Scientist: The target is a bacterial putative pterin-4-alpha-carbinolamine dehydratase, with this sequence: MAYDRTLLSPDALQTFLTQHPAWKHEGGMIRRTYEAPSFLEGIAFVERVAKAAEAADHHPDIDIRWRKVTLALVTHDAGGLTPRDTALAAEADRLFSEGAAVR

The starting binder is a nanobody: QVQLVESGGGLVQPGGSLRLSCAASGSISSMYTTGWYRQAPGEQRESVASMDRNGDTEYADSVKGRFTISRDNAKNTVALQMNSLKPEDTAVYYCHAVQIERSYFYHYWGQGTQVTVSS

Computed backbone of the complex, before any changes:
């Protein structure tokens, strides 16, 4: 499936960061570190993110350090951030809150 | 646009069973996930059960072994079989589906069906 290579406008990026304040714009990427209640719950979160990424055909960098999971997103072949990055970032936030809602 | 309509809620005694059904107006086979959430008064909405396109399921710890999600793509429905019901299961139950289109995640919700577990 072809995908949109249009870069996010500065306004669209700022809107995303305001709505999702745990995400940071760093080094041309957007990045967030999640802290799970346990290592295994962090792995379960990564699996849910992986399924969303496969379904969207767009994949984050994933760094796992014990209970801390860092997701980083950029659209390399577009040369910057696109709606694919912010859409997956927003879905990852939803997936994390569902896995940790009662903790 | 996808519309989701739940049915099967009601009043049941502790230890009883209910089967919720969710009918979708759009193709459920195009959904990357389908599932059920619930919300009790004063509580946040929580995921109860979900199923991805491959049929892989996930359950909240509080319902594992008692609830079973199933999908019938031919009838375009998702069901939740709820056994061994407890008063703590009392909530409004919502059908949920997620569609991916042009890299966007579209979340669809039903109107909810009340489940009350009381003697």
């Amino acid at each position: 499936m072809a995908y949109d290579r249009t870069l996010l406008s500065p306004d669209a990026l700022q809107t995303f960061l305001t709505q999702h304040p745990a995400w940071k714009h760093e080094g041309g990427m957007i990045r967030r570190t999640y802290e799970a209640p346990s290592f295994l719950e962090g792995i379960a979160f990564v699996e849910r993110v992986a399924k969303a990424a496969e379904a969207a055909d767009h994949h984050p960098d994933i760094d796992i350090r014990w209970r801390k999971v860092t997701l980083a997103l950029v659209t390399h072949d577009a040369g910057g951030l696109t709606p694919r990055d912010t859409a997956l970032a927003a879905e990852a936030d939803r997936l994390f809150s569902e896995g940790a809602a009662v903790r | 646009q996808v519309q989701l309509v739940e049915s099967g809620g009601g009043l049941v005694q502790p230890g009883g069973s209910l089967r919720l059904s969710c009918a979708a107006s759009g193709s459920i086979s195009s959904m990357y996930t389908t599932g059920w959430y619930r919300q009790a008064p004063g509580e946040q909405r929580e995921s109860v059960a979900s199923m991805d396109r491959n049929g892989d399921t996930e359950y909240a710890d509080s319902v594992k072994g008692r609830f079973t999600i199933s999908r019938d793509n031919a009838k375009n429905t998702v069901a939740l079989q709820m056994n061994s019901l407890k008063p703590e299961d009392t909530a409004v139950y919502y059908c949920h589906a997620v569609q991916i289109e042009r890299s966007y995640f579209y979340h669809y919700w039903g109107q909810g069906t009340q489940v009350t577990v009381s003697s």

Where do they meet?

Colleague: Mainly on the target's helices, along Arg48 to Ala56 and Pro83 to Glu98, where small nonpolar side chains lie among charged ones. The nanobody uses its CDR loops and some framework, numbered here sequentially rather than by an antibody scheme. The structures and the direction of every binding change are computed, with no measurement to confirm them.

Scientist: Each mutation goes into the binder and is compared with the baseline, the best design so far. What does Y104R do in CDR3?

Colleague: It is predicted to leave binding about the same. Tyr104 rests against the target's Pro83, whereas arginine only grazes it, so that ring contact seems dispensable. The baseline stays.

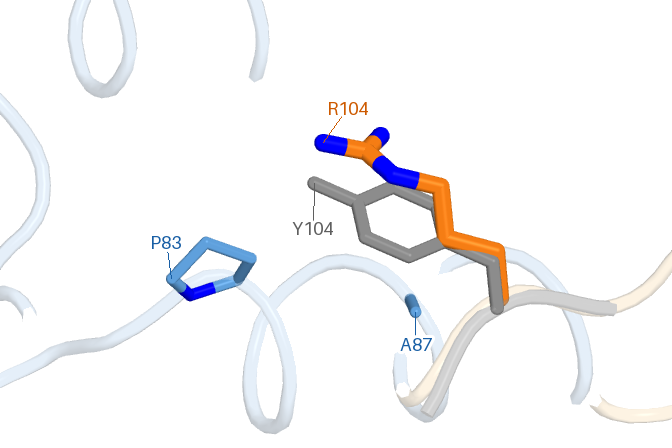
Y104R near the target's Pro83 and Ala87, with the old side chain gray, the new one orange and target residues blue. Here and below, any dashes link polar atoms that lie close in one sampled model; the description keeps to bonds found in a majority of the models.

Scientist: And H107Q, farther along that loop?

Colleague: That is predicted to weaken binding greatly. His107 hydrogen-bonds to the target's Glu91 and Arg94 and lies against Arg94. Glutamine can also donate and accept hydrogen bonds, but the mutant has no reliable pose. The ring's shape may matter here.

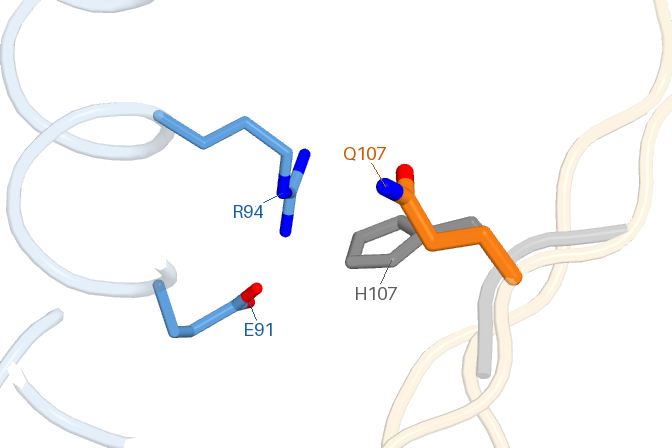
H107Q laid onto the earlier design's pose, beside the target's Glu91 and Arg94.

Scientist: What about F105L, also in CDR3?

Colleague: Predicted binding weakens sharply. Phe105 nestles among the target's Ala52, Ala56, Ala87, Leu88 and Glu91, spanning both helical stretches. With leucine, the binder's placement becomes uncertain. Alanines leave room for a broad ring, and a smaller, branched side chain probably cannot fill it.

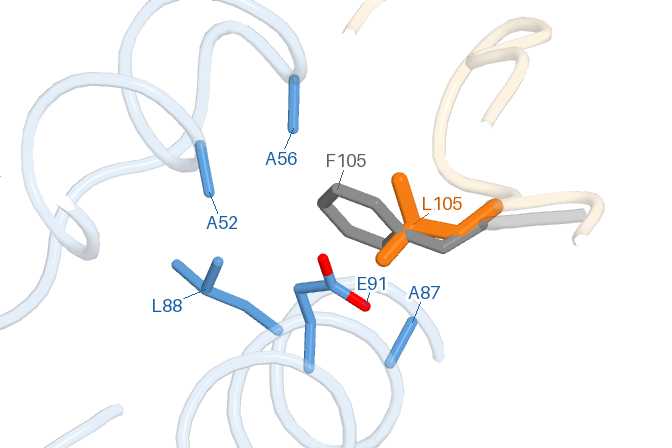
F105L overlaid on the earlier pose, among the target's Ala52, Ala56, Ala87, Leu88 and Glu91.

Scientist: How does F105S compare with the baseline?

Colleague: It too is predicted to weaken binding by a wide margin, and no convincing complex emerges. Serine would leave most of the ring's space empty and put a hydroxyl against a largely nonpolar patch.

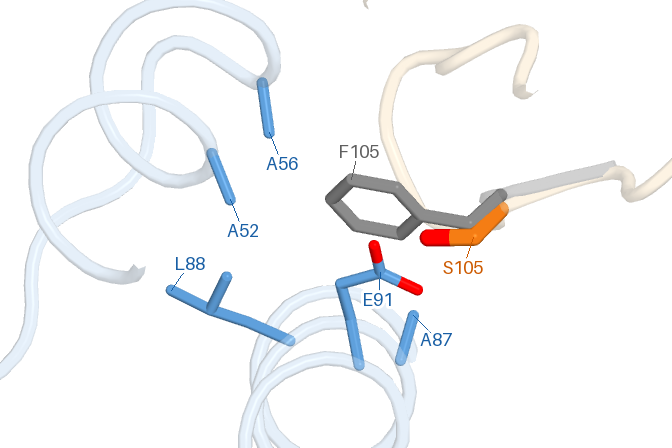
F105S placed on the earlier pose, with the target's Ala52, Ala56, Ala87, Leu88 and Glu91.

Scientist: What happens with Y32N in CDR1?

Colleague: The mutation is predicted to weaken binding. Tyr32 covers the target's Ala52 and Ala55. Asparagine is shorter and more polar, so it presumably covers those methyl groups poorly, though the mutant's pose is too doubtful to say.

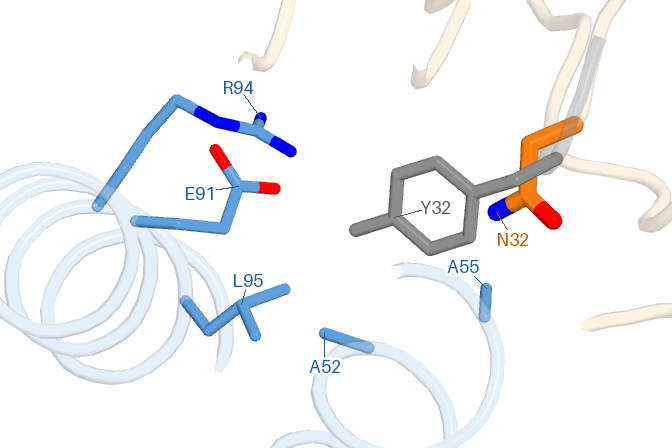
Y32N with the target's Ala52, Ala55, Glu91, Arg94 and Leu95.

Scientist: Back in CDR3, what does S103Q give?

Colleague: Weaker predicted binding. Ser103 sits against the target's Arg84 and hydrogen-bonds to it. Glutamine keeps the polarity but adds length, and the binder no longer settles into a clear position. Space may be limited there.

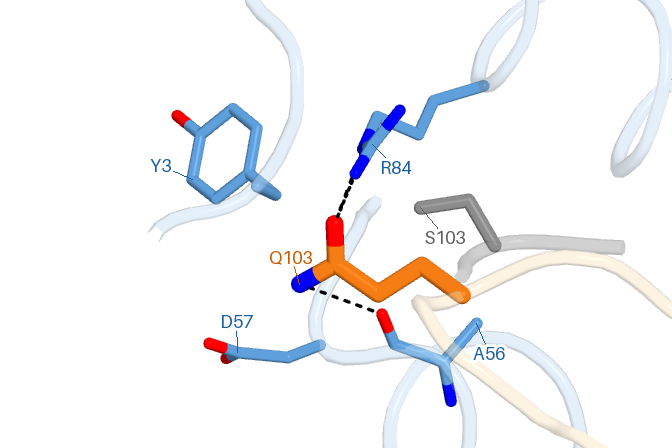
S103Q near the target's Tyr3, Ala56, Asp57 and Arg84.

Scientist: Suppose the mutation is Y32K.

Colleague: Then binding is predicted to weaken severely, with no dependable pose. Lysine takes the ring away from the target's Ala52 and Ala55 and could bring positive charge near its Lys51 and Arg94. Together with the asparagine mutant, this suggests the spot prefers a broad, uncharged surface.

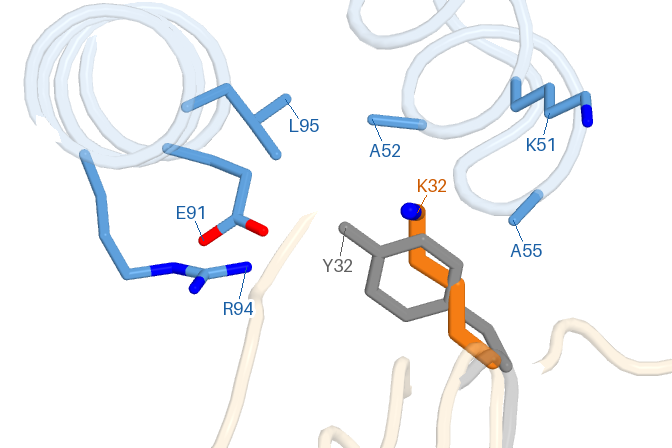
Y32K laid onto the earlier pose, near the target's Lys51, Ala52, Ala55, Glu91, Arg94 and Leu95.

Scientist: How does F105Q fare?

Colleague: It is predicted to weaken binding heavily, leaving the docking unresolved. Glutamine reaches farther than serine, but burying its amide among the target's alanines and Leu88 would likely cost hydrogen bonds to water with little in return.

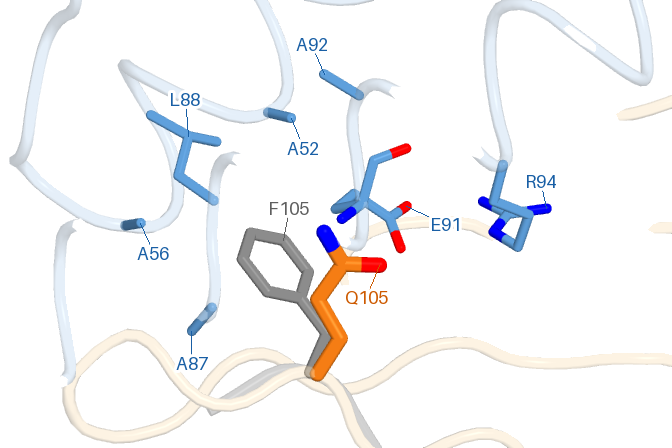
F105Q on the earlier pose, with the target's Ala52, Ala56, Ala87, Leu88, Glu91, Ala92 and Arg94.

Scientist: And H107N?

Colleague: Again the prediction is a large weakening, without a trustworthy pose. Asparagine can mimic one of histidine's ring nitrogens, yet neither amide replaces His107 beside the target's Glu91 and Arg94. Hydrogen-bonding ability alone appears insufficient.

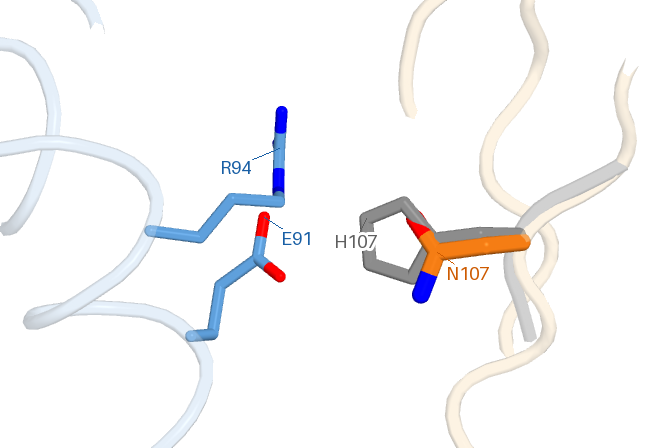
H107N superimposed on the earlier pose, beside the target's Glu91 and Arg94.

Scientist: What about E58S in CDR2?

Colleague: It is predicted to weaken binding. Glu58 lies along the target's Arg48 and forms a salt bridge with it. Serine has neither the charge nor the reach, a plausible reason, although the mutant's arrangement is uncertain. None of these mutations is kept, so the starting design remains the baseline.

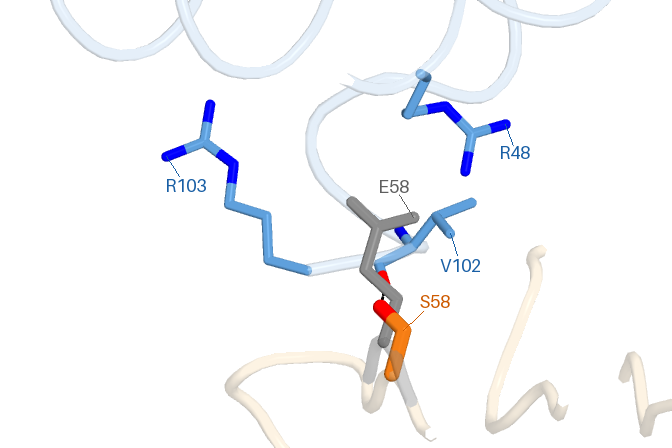
E58S with the target's Arg48, Val102 and Arg103.

Scientist: What does I100V do in CDR3?

Colleague: It is predicted to strengthen binding, and the mutant becomes the baseline. Valine sits against the target's Ala55 and Ala56 just as isoleucine does. Having one less carbon may let the loop lie more comfortably, but the contacts themselves show no cause.

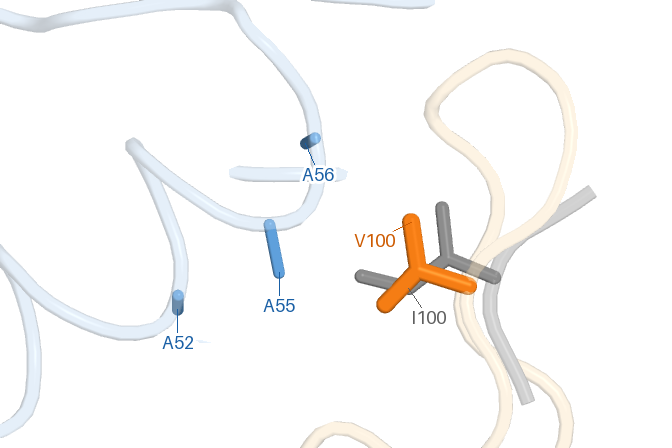
I100V beside the target's Ala52, Ala55 and Ala56.

Scientist: With Val100 in place, what does F105L do?

Colleague: It is still predicted to weaken binding greatly, so Phe105 stays. The ring occupies the same patch around the target's Leu88, and leucine again yields no credible pose. The dependence on phenylalanine holds in both backgrounds.

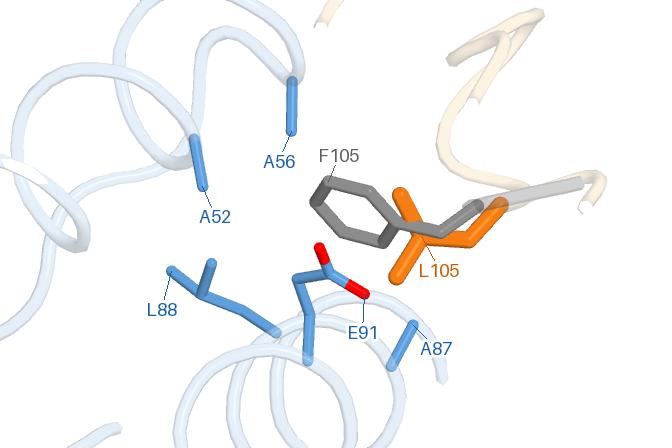
F105L in the Val100 design, laid onto the earlier pose among the target's Ala52, Ala56, Ala87, Leu88 and Glu91.

Scientist: And R102I, in the same loop?

Colleague: Binding is predicted to weaken drastically, and the mutation is dropped. Arg102 has no lasting contact with the target, yet the isoleucine mutant cannot be placed with confidence. The contacts don't explain this, though loop shape or longer-range charge effects might.

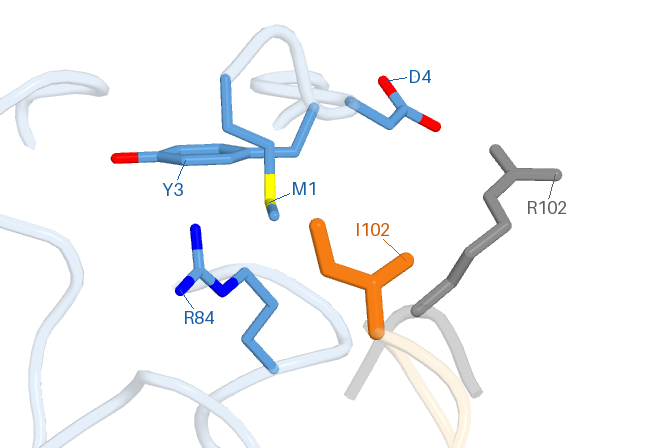
R102I near the target's Met1, Tyr3, Asp4 and Arg84.

Scientist: What is the outcome of S103G?

Colleague: Predicted binding strengthens, and Gly103 joins Val100 in the baseline. Here Ser103 hydrogen-bonds to the target's Arg84 and the backbone of Ala56, while glycine merely brushes those residues and Ala87. A hydrogen bond must repay the cost of shedding water, so these may be worth little. Glycine could also relieve crowding or ease the loop's turn, and crowding would fit the glutamine result.

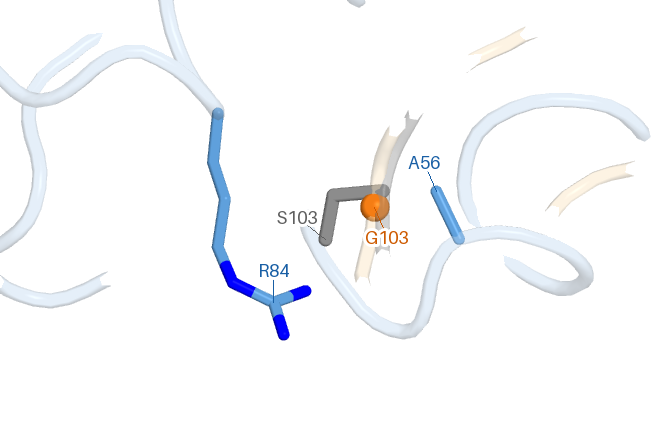
S103G beside the target's Ala56 and Arg84.

Scientist: How about Y59R in CDR2?

Colleague: No real change in binding is predicted. Neither tyrosine nor arginine makes steady contact with the target there, and the baseline keeps Tyr59.

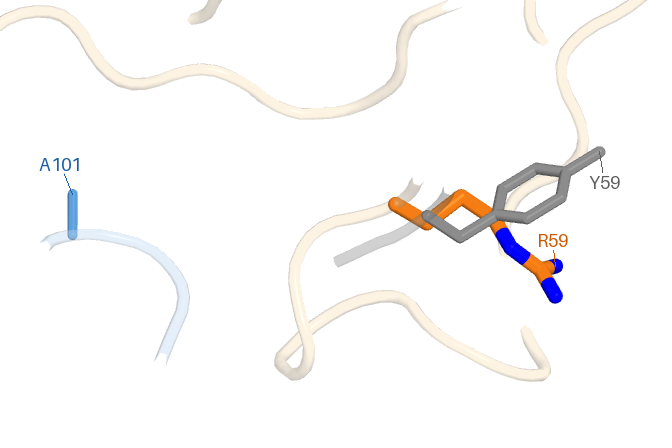
Y59R with the target's Ala101.

Scientist: What does V98I do, near the start of CDR3?

Colleague: It is predicted to strengthen binding and is carried forward. Valine just reaches the target's Arg94, and isoleucine lightly touches Glu91 as well. Meanwhile the binder's His107 loses its hydrogen bond to Glu91 and its packing against Arg94. The extra carbon may improve the local fit, but the contacts hardly account for the gain. It also suggests that those particular contacts are not the whole reason for histidine's importance.

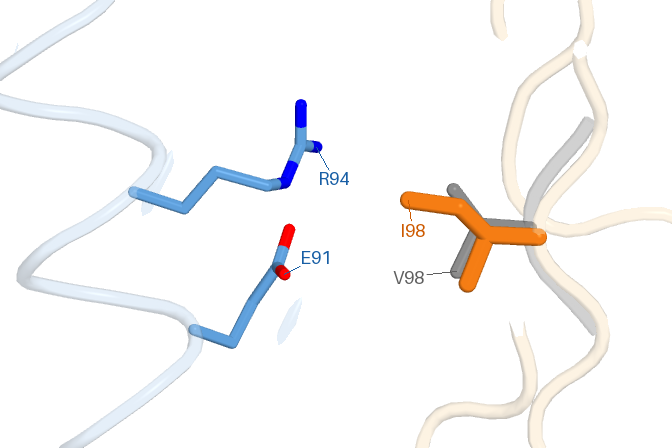
V98I beside the target's Glu91 and Arg94.

Scientist: And G103E?

Colleague: That is predicted to weaken binding substantially, so glycine stays. Gly103 only skims the target's Ala56 and Ala87, whereas glutamate lies against Arg84 and forms a salt bridge with it. Even so, the mutant falls far behind. With glutamine also losing, and glycine beating serine, I infer that small size or backbone freedom outweighs polar pairing here.

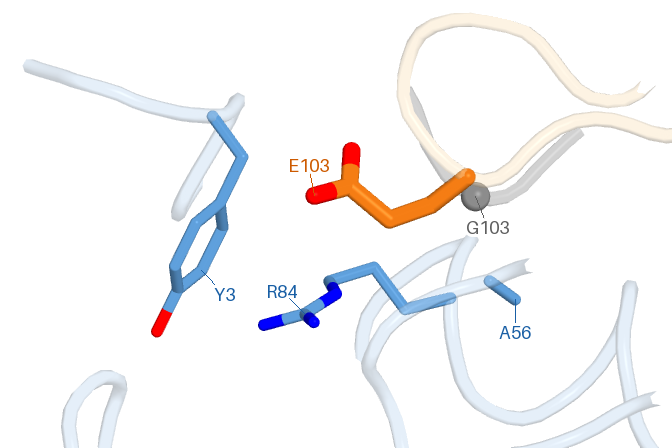
G103E near the target's Tyr3, Ala56 and Arg84.

Scientist: What does Y104L give?

Colleague: It is predicted to strengthen binding and becomes the baseline. Leucine keeps tyrosine's packing on the target's Pro83, and the binder's framework Ser47 now rests against the target's Glu98. A compact nonpolar side chain may suit proline's ring and let the binder settle slightly differently. Since arginine is tolerated in the starting design, this looks like a mild preference.

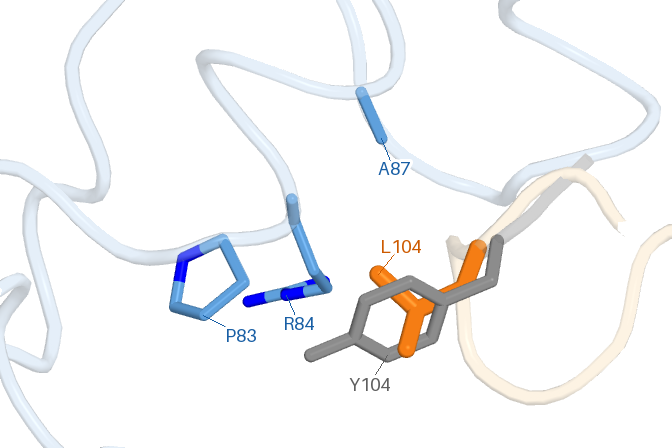
Y104L near the target's Pro83, Arg84 and Ala87.

Scientist: Which design is best overall?

Colleague: The one carrying V98I, I100V, S103G and Y104L. It has a confidently modelled interface and is predicted to bind far more strongly than the start. Its sequence is: QVQLVESGGGLVQPGGSLRLSCAASGSISSMYTTGWYRQAPGEQRESVASMDRNGDTEYADSVKGRFTISRDNAKNTVALQMNSLKPEDTAVYYCHAIQVERGLFYHYWGQGTQVTVSS

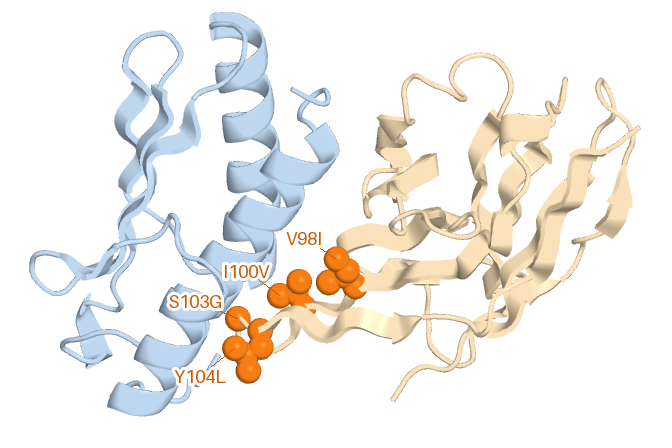
The whole final complex, with the target pale blue, the binder pale orange and side chains that differ from the start as orange spheres.

Scientist: So what does this target want from a binder?

Colleague: The predictions favor aromatic rings over its alanine-rich surface. The binder's Phe105 fills the patch formed by the target's Ala52, Ala56, Ala87, Leu88 and Glu91. The binder's Tyr32 covers Ala52 and Ala55, and in the final design also hydrogen-bonds to Glu91. Around those rings, modest aliphatic side chains do well: Val100 against the target's Ala55 and Ala56, Leu104 against Pro83, and Ile98 near Glu91 and Arg94.

Polar partners complete the interface, with the binder's Glu58 pairing with the target's Arg48. The binder's Asp52 and Asp56 pair with Lys51, its Arg53 rests on Ala55, its Tyr37 hydrogen-bonds to Arg94 and Glu98, and its Ser47 touches Glu98, though no mutant tests those positions.

The predictions also favor glycine at binder position 103, and keeping Arg102 and His107 although neither is a main contact in the final design. They argue against giving up the rings at 32 and 105, removing the acid at 58, or putting a long side chain at 103, even one that gains a salt bridge.